# Designing a minibinder against a Nocardia DUF6301 family protein

The target is a DUF6301 family protein from Nocardia.

Target sequence: MYADIEGAVRLVRHAAEFEWTWSESDLRDFSLRVNWRLEFIQDGAAKLVTDFAVNRRDARVFLFHSRIEYISAPVSDVIVPKGRDVADQALWRFRDLGSALSEGLGMPYQVREFSSGDEIFWKLSKVVVALMRSSRAVHMFIYSPQRWELDEEMRRQDAETQELYEEE

Starting binder: MKISELELKLKQGKMDVDDFLKEMKGLSADEQLEILRELAKKLDDPKQAEKVFQIINQIEENRAAQ

Predicted starting complex, target first:
């Protein structure tokens, strides 16, 4: 499993500098800045083609009411057949990417570890950058701040609800 | 139950996307995608809209793997 560390660092640099409005219209200007090809914009989704040196180059955008919620793209190879070796490689690539991004961005805002995967978050002035490991790949996420705050609020509410049921 | 009635229930918060998918299970992947893409335009709840987005991506990924 290969990870495009240099590509990931370039993406974060561009995302941090970009003048986001978080309207879907940003996608044309952002694609030109990062040299990605914009394939389509539809209600609910957009797709771009990345320039990363990996086997899957589909960047997927969640749109809600013409606003960008997040952009996600694989920054490693995506290996469809599951296996222990693939999961181990995804973990090693996640650690390599996490170290490289932390050198550029500083200390992560939050780190989450689950049996199903790991997540690292960096909170920047205009974006929240995330690195997410599955058993098959490592993806980078570029969050709008508004979407990030919604996710944090929902997680807080879910944790409170889970505590009540577990105390039963 | 008609698909339009299920869509209304989903939009009103009277069912979730997972329940909606169970009602569509007899449809082809192409029919499911068409309905889900139209549904994504109509949803007012961002969490439900994201579930639809993720399901569309999953169906497309499963088709590409075959």
């Amino acid at each position: 499993m290969y990870a495009d560390i240099e590509g990931a660092v370039r993406l974060v640099r561009h995302a941090a500098e970009f003048e986001w409005t978080w309207s879907e219209s940003d996608l044309r200007d952002f694609s030109l800045r990062v040299n990605w090809r914009l394939e389509f914009i539809q209600d609910g989704a957009a797709k771009l083609v990345t320039d990363f040196a990996v086997n899957r180059r589909d960047a997927r955008v969640f749109l809600f009411h013409s606003r960008i919620e997040y952009i996600s793209a694989p920054v490693s190879d995506v290996i469809v057949p599951k296996g222990r070796d693939v999961a181990d490689q995804a973990l090693w690539r996640f650690r390599d990417l996490g170290s490289a991004l932390s050198e550029g961005l500083g200390m992560p805002y939050q780190v989450r570890e689950f049996s199903s995967g790991d997540e690292i978050f960096w909170k920047l002035s205009k974006v929240v950058v995330a690195l997410m490991r599955s058993s098959r790949a490592v993806h980078m996420f570029i969050y709008s701040p508004q979407r990030w705050e919604l996710d944090e609020e929902m997680r807080r509410q879910d944790a409170e609800t889970q505590e009540l049921y577990e105390e039963e | 139950m008609k698909i339009s009635e299920l869509e209304l229930k989903l939009k009103q918060g009277k069912m979730d996307v997972d329940d909606f998918l169970k009602e569509m299970k007899g449809l082809s992947a192409d029919e499911q995608l068409e309905i889900l893409r139209e549904l994504a335009k109509k949803l007012d709840d961002p969490k439900q809209a994201e579930k639809v987005f993720q399901i569309i991506n999953q169906i497309e990924e499963n088709r590409a793997a075959q």

Every structure and binding outcome here is a computed prediction, not a measurement.

## Round 1: P46->D/E50->P

The predicted change in binding for P46->D/E50->P is a large decrease, with no reliable placement of the binder. In the starting design, binder P46 rests against target F64. E50, on the same fourth helix, lies against target F62 and Y70, hydrogen-bonds to Y70 and forms a salt bridge with R147. Proline cannot make those polar contacts and tends to distort a helix, while aspartate brings a charge to an aromatic surface. Either could be responsible.

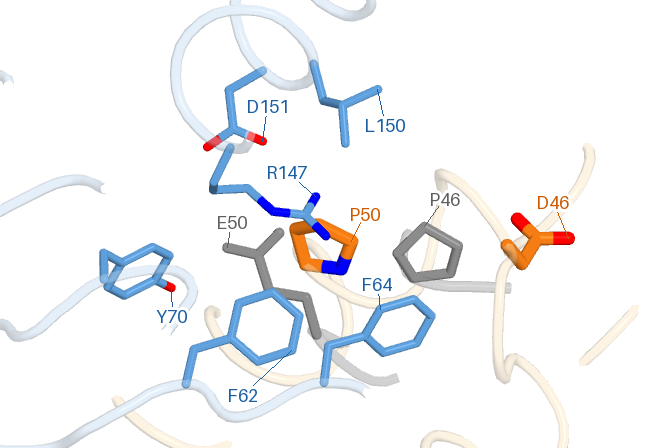
E50->P and P46->D near target F62, F64, Y70 and R147, with old side chains gray, new ones orange and target residues blue. Dashes in these pictures mark polar contacts in a single prediction; the text counts only contacts that most of the models share.

## Round 2: P46->L/Q54->L

The sequence containing P46->L/Q54->L is predicted to bind more tightly. Where proline reached only target F64, leucine also reaches F62 and E69, plausibly covering more of the aromatic patch. Binder position 54 only grazes target Y70, before and after. The contacts point to L46, although the two mutations are not tested apart. Both enter the working design.

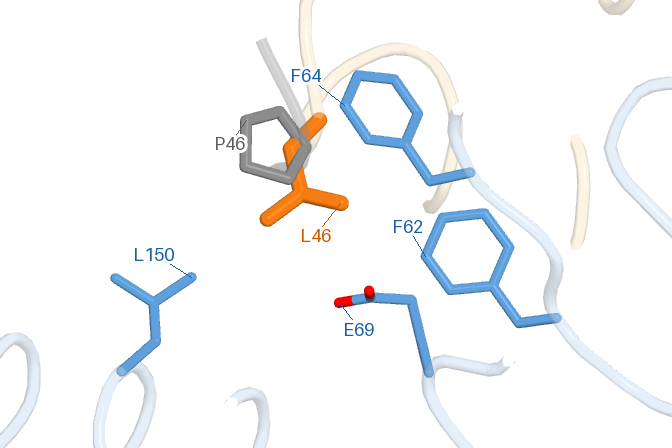
P46->L with target F62, F64, E69 and L150.

## Round 3: A49->L/E61->K

The A49->L/E61->K substitution sharply reduces predicted affinity, and the model finds no convincing complex. Binder A49 fits against target F62 and F64, where leucine may be too bulky. Binder E61 lies near the like charge of target D58, so lysine might look attractive, but target R56 and R60 are also in this region and could repel it. Neither mutation is kept.

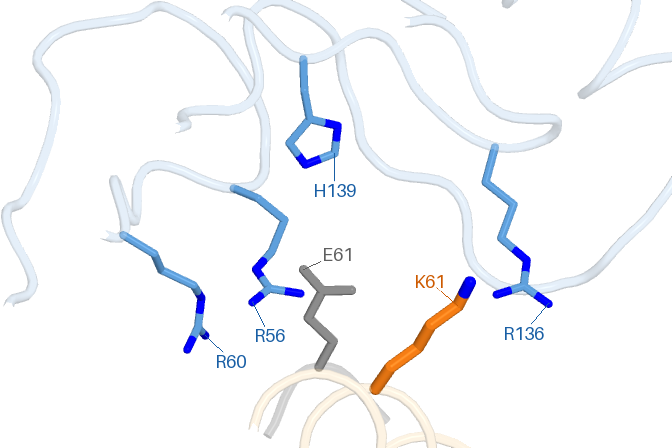
E61->K, laid onto the earlier design's pose, with target R56, R60, R136 and H139.

## Round 4: L46->I

With L46->I, the modeled association seems to hold. Isoleucine meets the same target residues as leucine, F62, F64 and E69, suggesting that this spot accepts an aliphatic side chain of this size with either branching. The working design retains leucine.

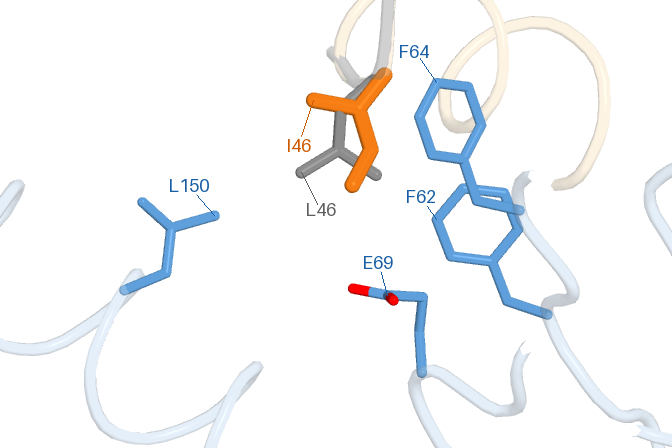
L46->I with target F62, F64, E69 and L150.

## Round 5: K41->E/D45->E/E50->K/F53->M

Modeled together, K41->E/D45->E/E50->K/F53->M appear to impair binding severely, leaving no dependable pose. Binder F53 has a broad footprint across target A45, R60, V61, F62 and Y70, which flexible methionine may fill poorly. Lysine at 50 would face target R147 with a like charge, as would glutamate at 41 beside target D43. Binder D45 only brushes target F64. With several plausible causes, no single mutation can be blamed.

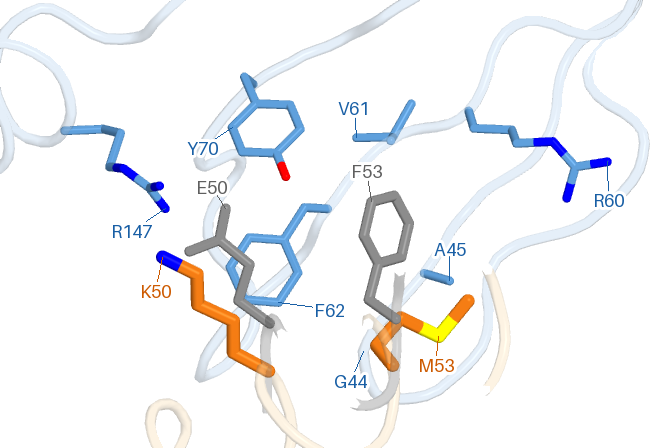
F53->M and E50->K, laid onto the earlier design's pose, with target A45, R60, F62, Y70 and R147.

## Round 6: K41->S/D45->Y

Once K41->S/D45->Y is in the sequence, affinity is expected to be about the same. Serine keeps the contact that binder K41 made with target D43, so the positive charge seems dispensable. Tyrosine at 45, in a binder loop, skims target F64 just as aspartate did. The working design is unchanged.

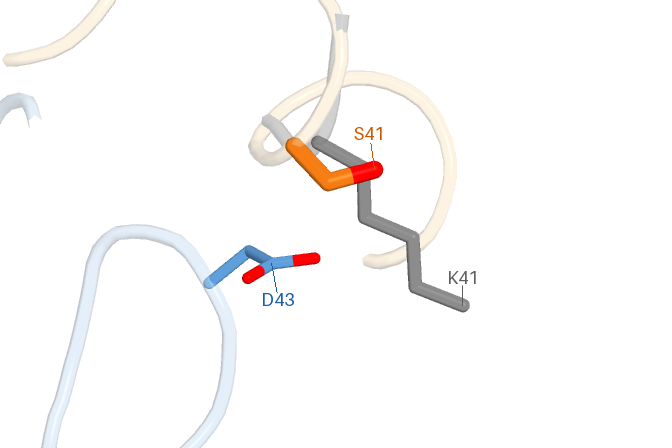
K41->S beside target D43.

## Round 7: D44->M/E50->K

For D44->M/E50->K, the computed change is a steep drop in binding, with no trustworthy binding mode. Binder D44 makes only glancing contact with target F64 and H65, whereas E50 is closely engaged with Y70 and R147. Reversing the charge at 50 is the likelier cause, and it is shared with round 5, but the loop mutation may contribute.

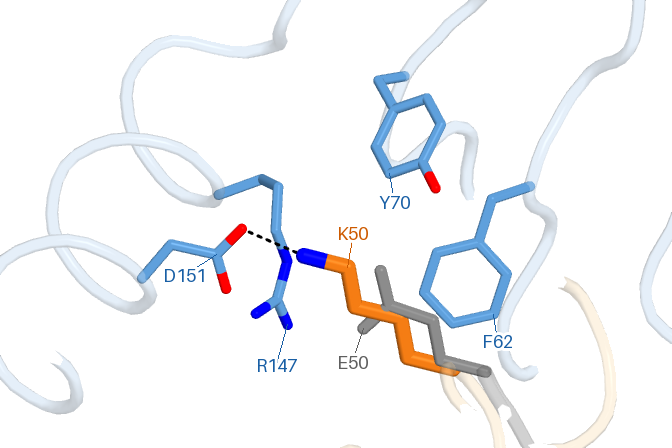
E50->K with target F62, Y70, R147 and D151.

## Round 8: K42->L

The binder containing K42->L is predicted to bind about as tightly as the working design. Neither lysine nor leucine at this position in the third helix has a lasting contact with the target, so the added hydrophobic surface presumably has nothing to cover. Lysine stays.

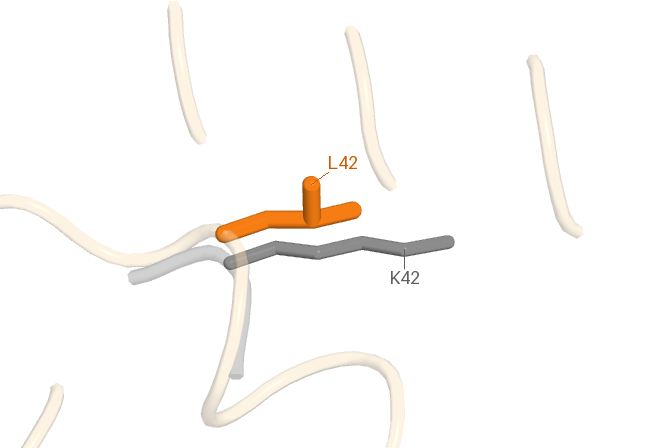
K42->L, with no target residue close enough to be drawn.

## Round 9: D45->Q/E50->Q

The D45->Q/E50->Q substitution reduces predicted affinity. Glutamine at 50 still lies against target F62 and Y70, but the salt bridge with R147 becomes a hydrogen bond, and the hydrogen bond to Y70 disappears. Binder position 45 remains at the fringe of target F64. Since glutamine nearly matches glutamate in shape, the likely lesson is that the charge at 50 matters. Both mutations are dropped.

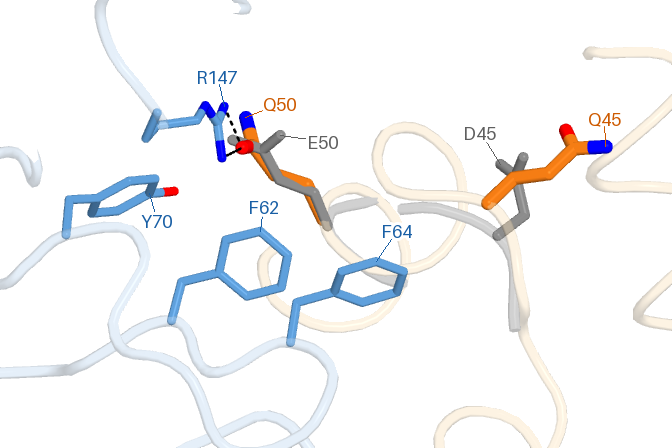
E50->Q and D45->Q with target F62, F64, Y70 and R147.

## Round 10: L46->H/E50->Q

With L46->H/E50->Q, the predicted association deteriorates markedly. Histidine loses target F62, keeps F64 and E69, reaches R147 and L150, and hydrogen-bonds to E69 and R147. Binder Q50 stays against target F62 and Y70 and hydrogen-bonds to Y70 and R147, but the salt bridge is gone. The loss exceeds that of round 9, which suggests that new polar contacts at 46 do not make up for leucine's nonpolar fit.

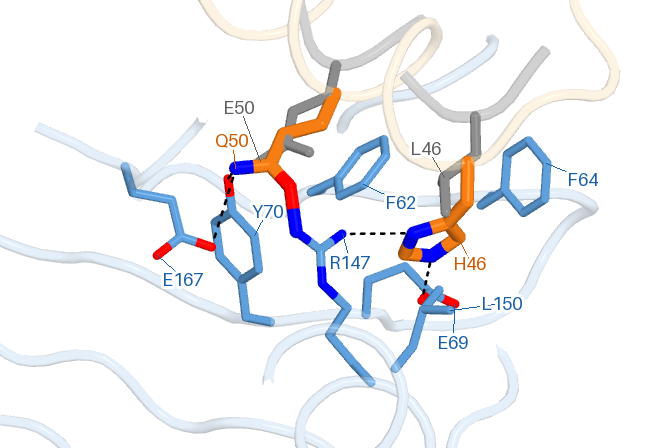
L46->H and E50->Q with target F62, F64, E69, Y70, R147 and L150.

## Round 11: D44->Q/D45->Y/F53->I/E61->D

In the model, D44->Q/D45->Y/F53->I/E61->D appears to impair binding greatly, and the binder's position becomes uncertain. Binder residues 44 and 45 are peripheral, and Y45 was tolerated in round 6. Aspartate at 61 keeps the negative charge near target D58. Suspicion falls mainly on F53->I, since a shorter, branched side chain is unlikely to span the surface from target A45 to Y70, though it is not isolated here.

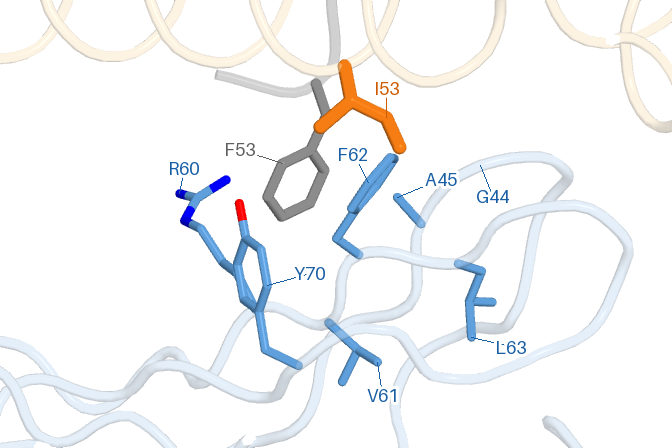
F53->I, laid onto the earlier design's pose, with target A45, R60, V61, F62 and Y70.

## Round 12: I56->R

Once I56->R is in the binder, predicted affinity is higher. Isoleucine had no persistent target contact, while arginine hydrogen-bonds to the backbone of target Q42 and D43. Its length and hydrogen-bond donors suit backbone carbonyls. The third helix also engages further, with binder R37 meeting target Q42 and D43, and binder A40 meeting D43.

There is a trade: binder N57 loses its hydrogen bond to target R60, and binder E60 loses its salt bridge to the same residue. This single mutation earns the credit for the net gain and joins the working design.

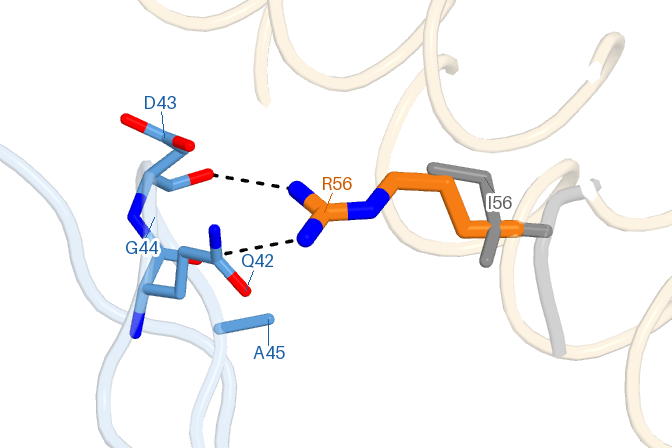
I56->R with target Q42, D43, G44 and A45.

## Round 13: R37->S/D45->T/K47->H/E61->M

The predicted effect of R37->S/D45->T/K47->H/E61->M is a decrease in binding. Serine at 37 loses target Q42 and hardly reaches D43. Binder A40 and K41 also leave D43, and binder D44 loses a hydrogen bond to target H65. Methionine at 61 gives up the salt bridge that glutamate makes with target R56 in the working design, and just grazes V78.

Histidine at 47 loses a faint contact with target M154, while position 45 remains marginal. Binder E60 regains its salt bridge with target R60, apparently too little to offset these losses, and the set is discarded.

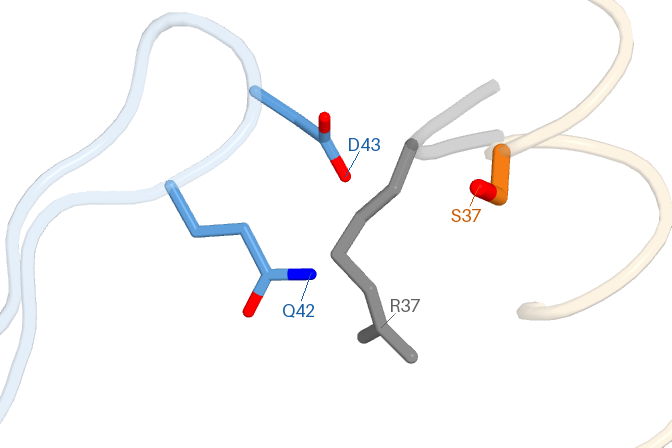
R37->S with target Q42 and D43.

## Round 14: L46->F/E50->M

The sequence containing L46->F/E50->M is predicted to bind far more loosely, with no well-defined complex. Methionine might cover target F62 and Y70, but it cannot replace glutamate's salt bridge to R147. Phenylalanine at 46 may also crowd target F62, F64 and E69, although this pair cannot tell us whether a ring would fit there alone.

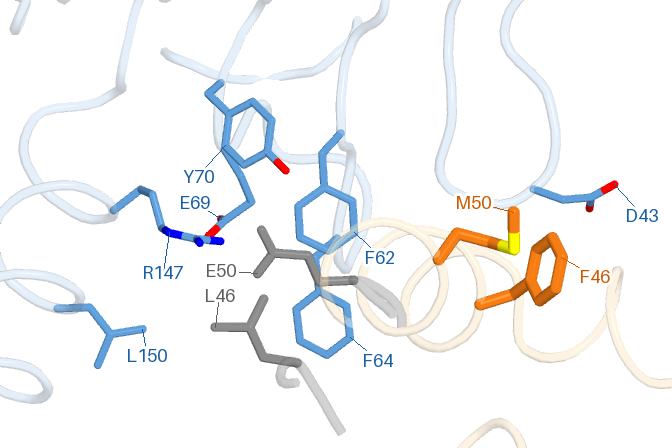
L46->F and E50->M, laid onto the earlier design's pose, with target F62, F64, E69, Y70 and R147.

## Round 15: L54->W/N57->F/E61->Q/A65->W

The L54->W/N57->F/E61->Q/A65->W substitution lowers computed affinity. Tryptophan at 54 turns a slight contact with target Y70 into a hydrogen bond and contacts with Y70 and F141. Phenylalanine at 57 lies against target R60 as asparagine did, and binder E60 recovers its salt bridge there.

However, glutamine at 61 forfeits the salt bridge to target R56 and only skims V78. Tryptophan at 65 loses alanine's contact with target V80 and merely brushes target R56. These losses probably outweigh the gains, and none of the four is carried forward.

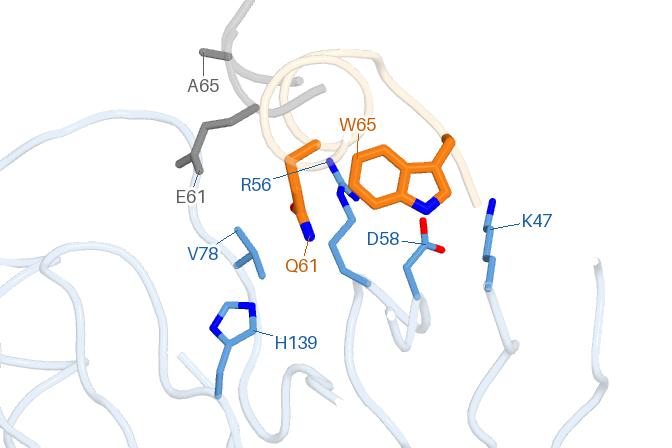
A65->W and E61->Q, with the old binder laid onto the new pose, near target K47, R56, D58 and V78.

## Round 16: K2->T/E23->D/E34->A/E61->D

With K2->T/E23->D/E34->A/E61->D, the modeled association seems to improve. Binder positions 2, 23 and 34 make no sustained target contact in either form. At 61, glutamate paired with target R56 alone, while the shorter aspartate forms salt bridges with both R56 and R60 of the target.

That is the most direct explanation, though indirect effects from the other three cannot be excluded. It also suggests that D61 was not the main problem in round 11. All four enter the working design.

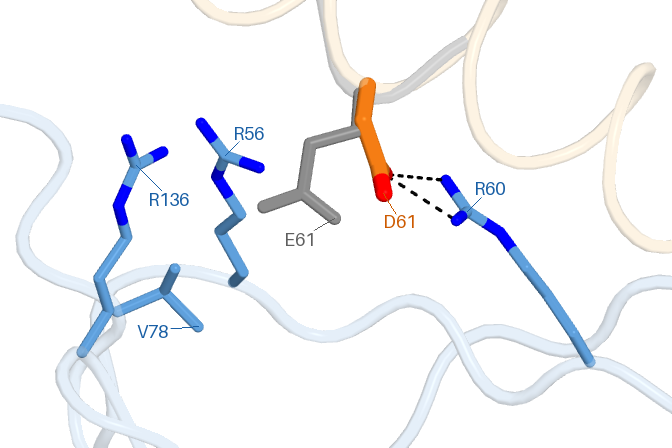
E61->D with target R56, R60, V78 and R136.

## Round 17: K41->H/E50->W/F53->W/R56->E

When K41->H/E50->W/F53->W/R56->E is modeled, binding appears badly impaired, and no credible pose emerges. Tryptophan at 50 removes the charge that pairs with target R147, and at 53 it may overfill phenylalanine's site. Glutamate at binder 56 cannot donate arginine's hydrogen bonds to the backbone of target Q42 and D43, and may be repelled by D43. Binder 41, also beside D43, accepted serine earlier and is less suspect.

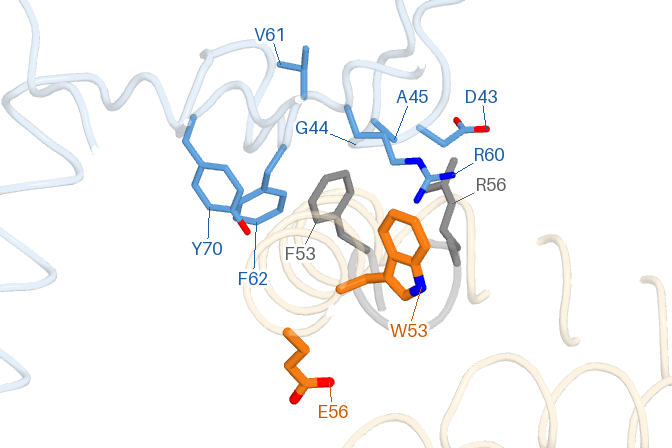
R56->E and F53->W, laid onto the earlier design's pose, with target D43, A45, R60, F62 and Y70.

## Round 18: A40->K/F53->I/R56->K/A65->Q

Once A40->K/F53->I/R56->K/A65->Q is in the sequence, affinity is expected to be much lower, and the binder cannot be placed with confidence. As in round 11, the ring at 53 is gone. Lysine at binder 56 keeps the charge but has fewer donors for the backbone of target Q42 and D43. Binder A40 and A65, against target D43 and V80 respectively, both become bulkier. The individual costs cannot be separated.

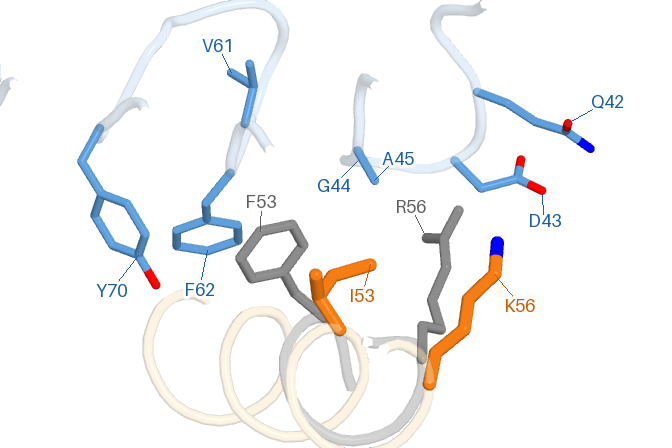
F53->I and R56->K with target Q42, D43, A45, F62 and Y70.

## The best design

The working design from round 16 is the best overall. It carries K2->T/E23->D/E34->A/P46->L/Q54->L/I56->R/E61->D and is predicted to bind far better than the starting binder, with a confidently modeled interface.

Final binder: MTISELELKLKQGKMDVDDFLKDMKGLSADEQLAILRELAKKLDDLKQAEKVFLIRNQIEDNRAAQ

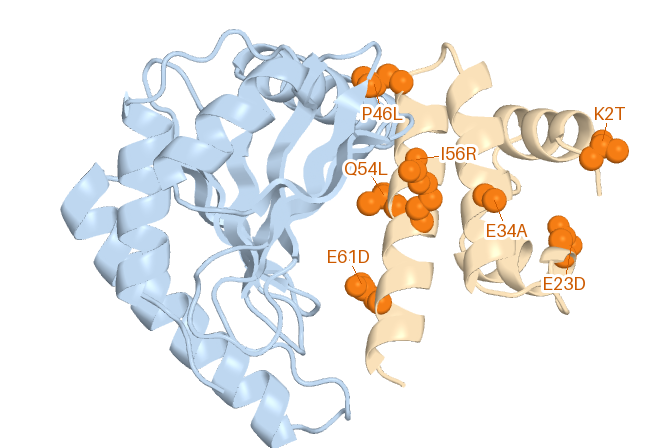
The whole final complex, with the target pale blue, the binder pale orange and side chains that differ from the start as orange spheres.

## What this target wants from a binder

The predictions favor a helix laid across the target's aromatic patch of F62, F64 and Y70. On the binder, that means leucine or isoleucine at 46, probably a small residue at 49, and phenylalanine at 53. Glutamate at 50 pairs with target R147 and hydrogen-bonds to Y70. Every variant that replaces E50 or F53 is predicted to bind worse, although each also carries other mutations.

Around this core, the predictions favor arginine at binder 56, bonding to the backbone of target Q42 and D43, with binder R37 and A40 alongside. They also favor acidic residues facing the target's basic patch: binder D61 pairs with target R56 and R60, and binder E60 with target K47 and R60. Binder A65 rests against target V80.

The changes to avoid, on these predictions, are removing or reversing the negative charge at binder 50 or 61, replacing F53, putting histidine at 46, and probably adding bulk at 49 or 65. Binder positions 41, 42 and 45 tolerate some substitutions but show no predicted gain from them.